Substitutions in a minibinder against an RnfH family protein

The target is an RnfH family protein from Pseudomonadota, or possibly one domain of it. Its binding site combines beta strands with neighboring loops.

Target sequence: MGDALLLACCVMQSDYRLLHYDLDLVLPCTLESVLLALQSRGWIDSDQRYGYAVYGRRVKGADLLYPGDRLDCVLDLSSTPIERRRALALKRKNR

Starting binder, 93 residues: PSAEELVKEILGDDLEEFVKEMAKLGVSLKTFKEALEQFLSYNLSKIYEEIDEQNLSKKEKKEEKKEAKKLVKKAGKKAVKDFIKLVKKLRSQ

In silico complex, binder last:
């Protein structure tokens, strides 16, 4: 039976302010699990695009987070592959 | 794409918006710098990933990343100056 440990989370708000949370989780766990926990507590807005990093390195859904890590959730307003395709489609307004 | 083009594409208008919104909130310079550091670090990592996807040698990728880091650092210094100026302007009204 795993004991809950603390994960520090720094979540950028839609107004760019940083809010700091301590999330009580069985660690290590995946980023995906952490995001579900943040969402269930209302600490991260699921309608916002976020990038995720630990110590300045990007982490992805399957990557593990460990006790003592600080997860940085940063608004990702830059183009995604989908947004790039959409922008290209708009520029191709030729007919 | 060059390092300059990547920095402009990935960071450009988003950084300008970041500065404006933080200044409107009237946060302290310390708070701004802390948020700015995380914002720039994340976006630099995105730029590095884009460089890694280019058809370049390892040496060329390393040089491109070095240039991108230099440009992001320069943009960060400008952002601090812009924040200070904008906060002063807003408070004087």
């Amino acid at each position: 039976m795993g004991d809950a440990l603390l994960l520090a989370c720094c979540v950028m708000q839609s107004d760019y302010r940083l809010l700091h949370y301590d999330l009580d989780l069985v660690l290590p766990c995946t980023l995906e699990s952490v995001l579900l926990a943040l969402q269930s507590r209302g600490w991260i807005d699921s309608d916002q695009r976020y990038g995720y990093a630990v110590y300045g390195r990007r982490v992805k859904g399957a990557d593990l987070l460990y006790p003592g890590d600080r997860l940085d959730c940063v608004l990702d307003l830059s183009s995604t592959p989908i947004e790039r395709r959409r922008a290209l489609a708009l520029k191709r307004k030729n007919r | 794409p060059s390092a300059e083009e990547l920095v402009k594409e990935i960071l450009g208008d988003d950084l300008e918006e970041f500065v404006k919104e933080m200044a409107k909130l009237g946060v302290s310079l310390k708070t701004f710098k802390e948020a700015l550091e995380q914002f720039l670090s994340y976006n630099l990592s995105k730029i590095y990933e884009e460089i890694d996807e280019q058809n370049l040698s390892k040496k060329e990728k390393k040089e491109e990343k070095k240039e991108a880091k230099k440009l992001v650092k320069k943009a960060g210094k400008k952002a601090v100056k812009d924040f200070i100026k904008l906060v002063k302007k807003l408070r004087s009204q």

At the start, the binder's first helix lies against target Y16 and L77, and the following loop meets target D15, Y16 and R17. Its second helix crosses target L18, D72 and V74 and forms salt bridges with target R58 and D76. All structures and binding outcomes here come from computation rather than experiment. Each mutant is compared with the reference, the best design so far. Residues belong to the binder unless identified as the target's.

1. With I10L/V27E/K46M, would the binder hold the target more firmly? Result: No, it is predicted to hold less firmly. V27 rests against target R17, and K46 pairs with target D76, while I10 has no steady partner. Methionine cannot form that salt bridge, which may contribute, but the mutant cannot be placed reliably on the target.

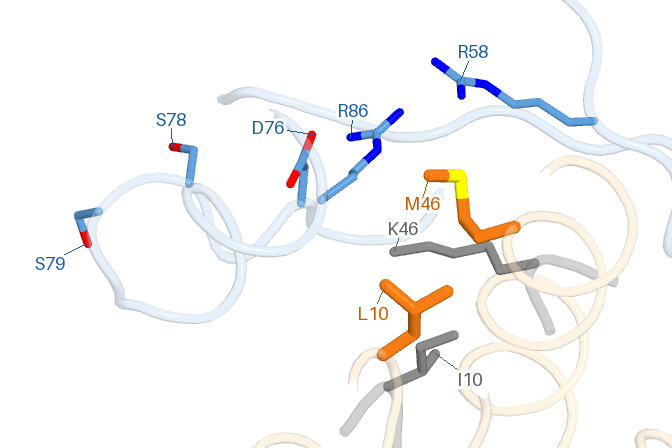
K46M and I10L near target R58, D76 and S78, with old side chains in gray, new ones in orange and target residues in blue. These views use one predicted model apiece and draw its polar contacts as dashes; only those that persist from model to model count as bonds in the text.

2. What does M22V/Y42N/K46W do to affinity? Result: Predicted affinity decreases. M22 touches target Y16, while Y42 lies against target G51, R58 and V74 and hydrogen-bonds to target D76. Losing this ring along with the charge of K46 is plausibly costly, though the new contacts are uncertain.

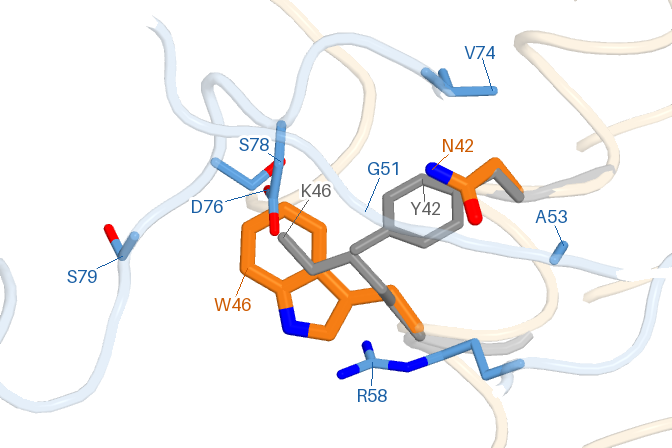
Y42N and K46W, overlaid on the earlier pose, near target R58, V74 and D76.

3. Imagine a mutant differing from the reference only by D14E. How would its affinity compare? Result: Predicted affinity is roughly unchanged. Either acid touches target L77, so the extra length appears to add little in this setting.

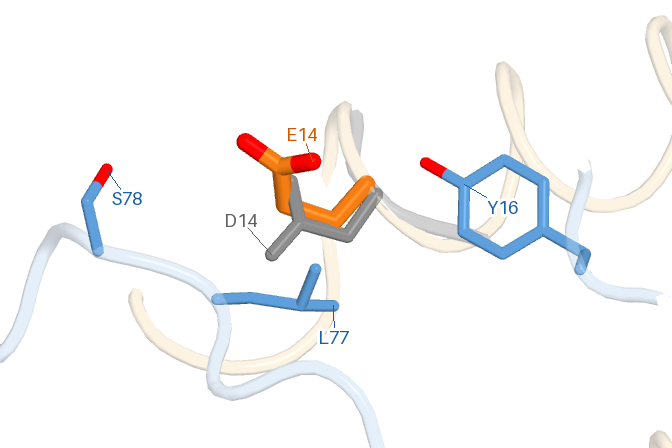
D14E beside target Y16, L77 and S78.

4. What's the likely effect of E9Y/Q38S/E49D? Result: No real change in binding is expected. The binder shifts, S38 hydrogen-bonds to target R70 and D72, and Y9 grazes target E83. D49 preserves the salt bridge to target R58, suggesting that a shorter acid can serve there.

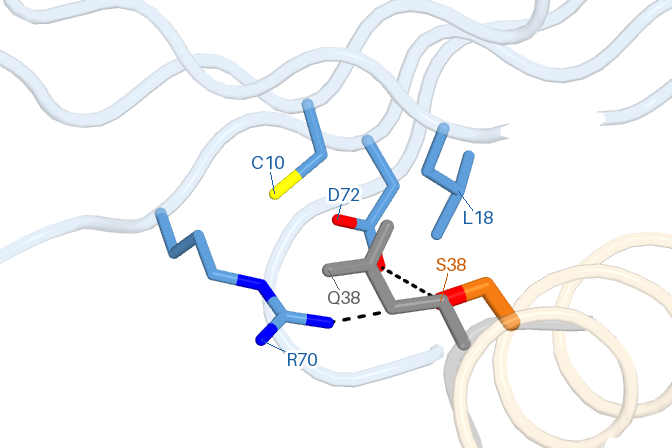
Q38S near target L18, R70 and D72.

5. Would D14M give a firmer hold? Result: No, the modelled hold is about as firm as before. Methionine contacts target L77 as aspartate does, so the charge seems dispensable in the starting design, which remains the reference.

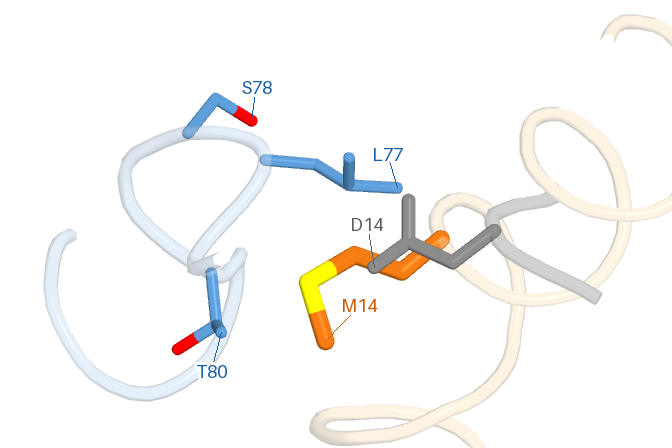
D14M beside target L77, S78 and T80.

6. How does E34D/S41Y/E49V affect affinity? Result: Computed affinity falls. E34 and S41 only brush the target, whereas E49 pairs with target R58. Valine gives up that attraction and tyrosine might crowd target G56, but there is no dependable model of the complex to check either idea.

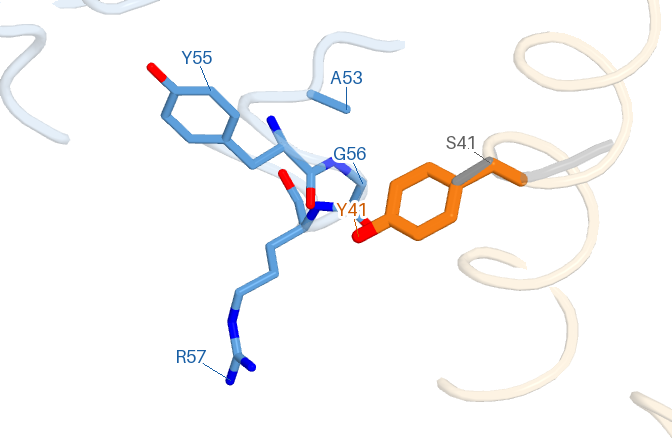
S41Y, overlaid on the earlier pose, near target Y55, G56 and R57.

7. Suppose the binder carries E21R/E34R/E50Y. How would it compare? Result: Predicted affinity is lower than that of the reference. E21 lies against target Y16, E34 grazes target L18, and E50 has no lasting contact. Added positive charge may suit this arginine-rich site poorly, although the mutant's placement is unresolved.

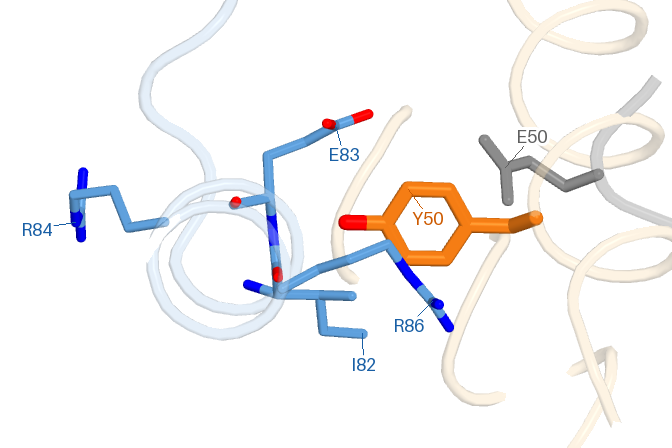
E50Y near target I82, E83, R84 and R86.

8. What should we expect from A23P/Q38I/N43K? Result: A gain in binding is predicted, and this mutant becomes the reference. I38 keeps glutamine's contact with target D72 and adds target L18, a natural hydrophobic partner. K43 brings a positive charge just within reach of target D76, P23 has no steady contact, and D14 leaves target L77. No single substitution can be given the credit.

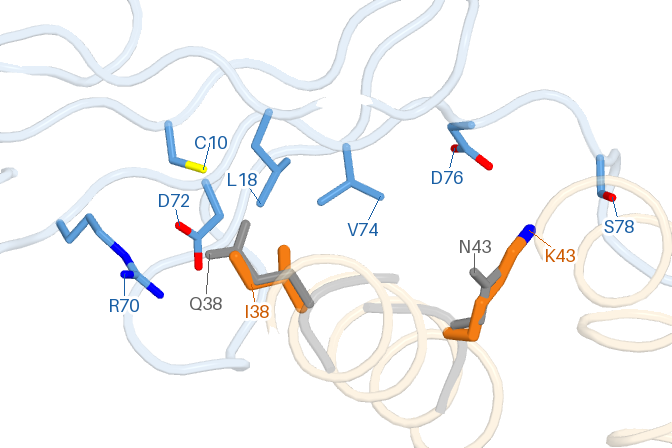
Q38I and N43K near target L18, D72 and D76.

9. Would this new reference hold more firmly with D14E? Result: Yes, it is predicted to, and E14 is carried forward. D14 hydrogen-bonds to target S78, whereas E14 rests against target L77 and hydrogen-bonds to its backbone, despite the like charge of target D76 nearby. K43 now forms a salt bridge with target D76, I10 meets target T80, and Y42 meets target Y52. The same substitution is neutral in mutant 3, so its value apparently depends on the changes adopted since.

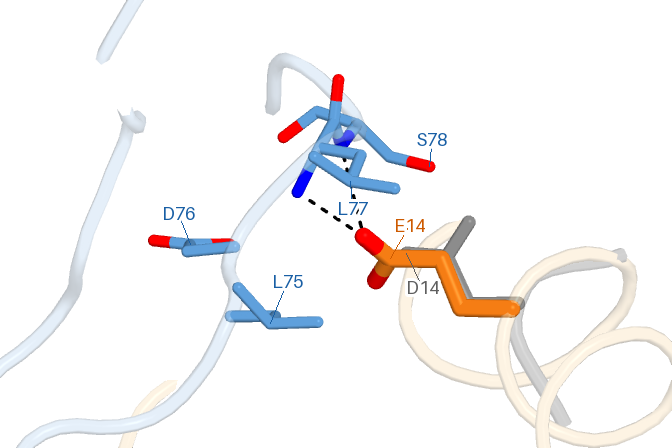
D14E beside target D76, L77 and S78.

10. What happens to affinity with E9G/E14F/E53Q? Result: Modelled affinity decreases. F14 touches target Y16 and L77 but cannot make glutamate's hydrogen bond. G9 loses contact with target P81 and may loosen the helix, while position 53 stays off the interface. Either lost interaction could contribute.

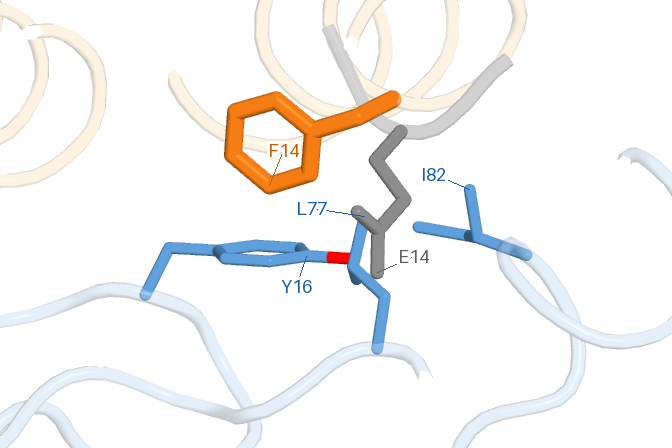
E14F near target Y16, L77 and I82, with the old binder overlaid on the new pose.

11. Picture the reference with F18Y alone. Where would its affinity stand? Result: It is predicted to be lower. Y18 keeps contact with target Y16 and reaches target M12, but F39 loses its own contact with that methionine. The added hydroxyl may disturb a snug hydrophobic cluster.

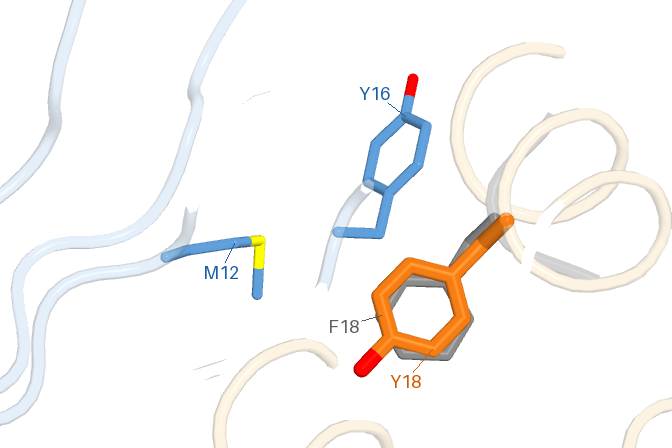
F18Y beside target M12 and Y16.

12. What is Y42F/K46H/E53G likely to do? Result: A large loss in binding is predicted. F42 retains a ring but lacks the hydroxyl that hydrogen-bonds to target R58 and D76. H46 still touches target R58, without lysine's salt bridges to target D76 and E83. These polar losses are plausible causes, though G53, away from the target, could also weaken the helix.

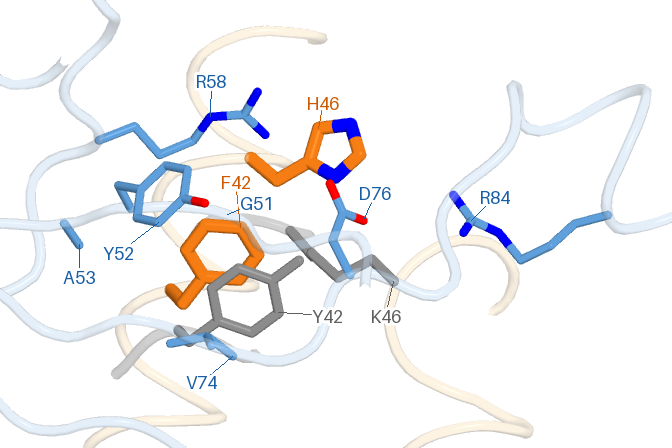
Y42F and K46H near target R58, V74 and D76.

13. Would I10V/E14D/E49R tighten the hold? Result: No, the computed hold is far weaker, and no trustworthy arrangement emerges. The side chains touching target T80 and L77 both shorten, and the partner of target R58 turns positive. Repulsion is a reasonable suspect, but it is not tested alone.

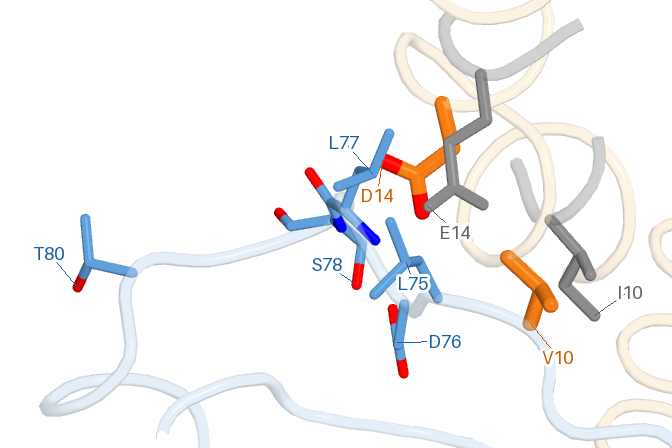
E14D and I10V near target L77, S78 and T80.

14. How does affinity respond to E49P? Result: Predicted affinity drops sharply. The salt bridge to target R58 disappears, and proline probably distorts the second helix. The binder shifts and E14 loses its hydrogen bond to target L77. New salt bridges, from E34 to target R70 and E64 to target R85, evidently do not compensate.

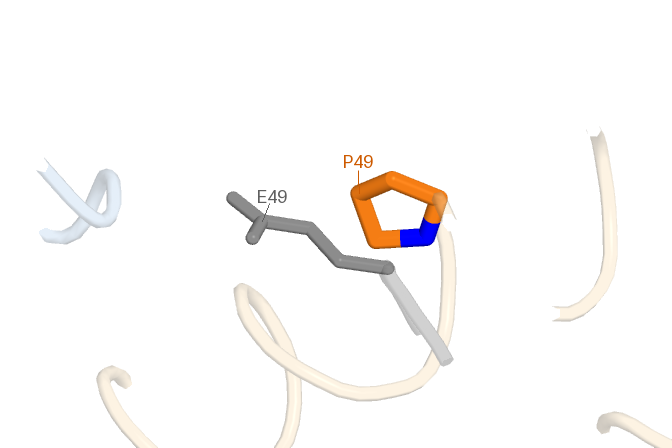
E49P, with the old binder overlaid on the new pose and no target residue near enough to draw.

15. If only K46S is introduced, how does affinity compare? Result: Modelled affinity is far lower. Serine only skims target R58 and forms no salt bridge with target D76 or E83. K43 also loses its pairing with target D76, and I38 leaves target L18. Lysine's reach and charge thus appear to steady the wider interface.

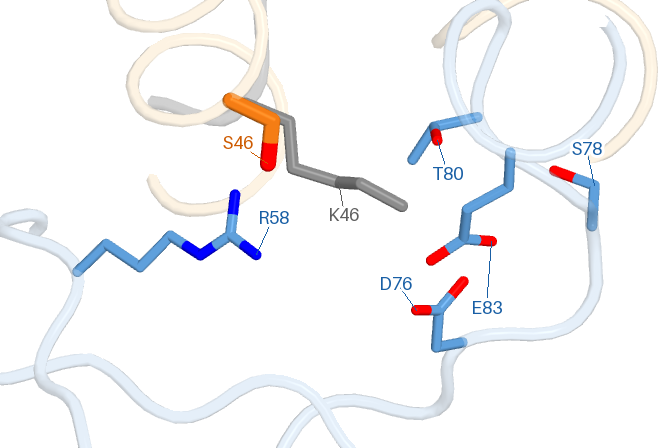
K46S near target R58, D76 and E83.

16. What's the likely effect of A35M/K46E/E53K? Result: A loss in binding is expected. As the binder shifts, M35 extends alanine's contact with target L18 to target M12, Y16 and R17, while K53 finds no steady partner. E46 forfeits lysine's salt bridges, which may outweigh the added packing.

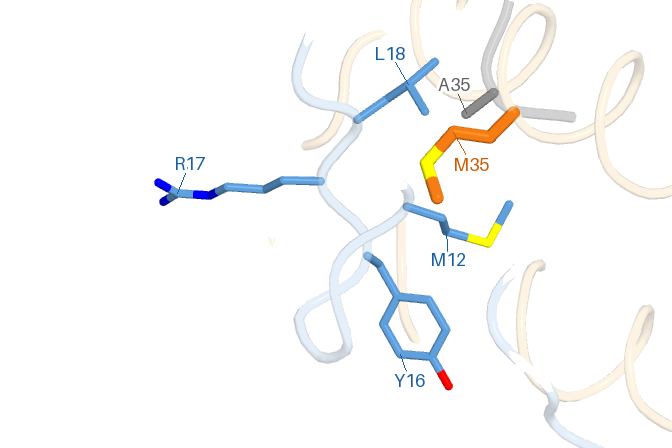
A35M beside target M12, Y16, R17 and L18.

17. With L25E, would the binder hold more firmly? Result: Yes, it is predicted to hold far more firmly, and this mutant becomes the reference. L25 touches target D15 and R17, yet E25 has no steady contact. Instead, M22 and P23 now meet target R17, and P23 also meets target D15. The loop may settle better without leucine, since no direct glutamate contact explains the gain.

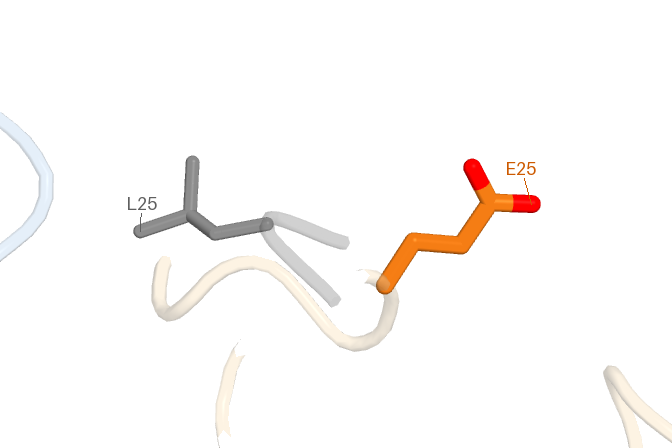
L25E, with the old binder overlaid on the new pose and no target residue near enough to draw.

The best design overall carries D14E/A23P/L25E/Q38I/N43K and is predicted to bind far better than the start, with a confidently modelled interface.

Final sequence: PSAEELVKEILGDELEEFVKEMPKEGVSLKTFKEALEIFLSYKLSKIYEEIDEQNLSKKEKKEEKKEAKKLVKKAGKKAVKDFIKLVKKLRSQ

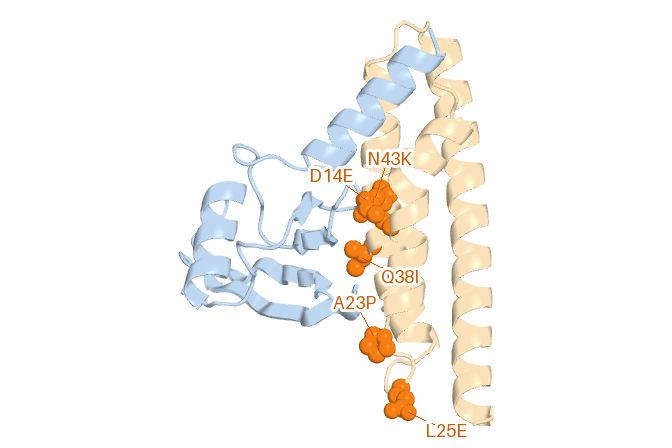
The final complex, with the target in pale blue, the binder in pale orange and side chains that differ from the start as orange spheres.

What does this target want from a binder? Around target R58 and D76, the predictions favor complementary polar groups on the second helix: a long positive side chain at 46, an acid at 49 and tyrosine at 42. The evidence is clearest for K46, since Y42 is never changed alone. They also favor hydrophobic I38, positive K43 and loop residue P23, though only as a set.

Around target M12 and Y16, the predictions favor nonpolar packing, supplied by F18 and F39. Once that set is in place, they prefer glutamate at 14, reaching the backbone of target L77, and glutamate over leucine at 25, with M22 and P23 lying against target R17. They disfavor a hydroxyl on the ring at 18, proline at 49, and mutants that remove or reverse the charge at 46 or 49.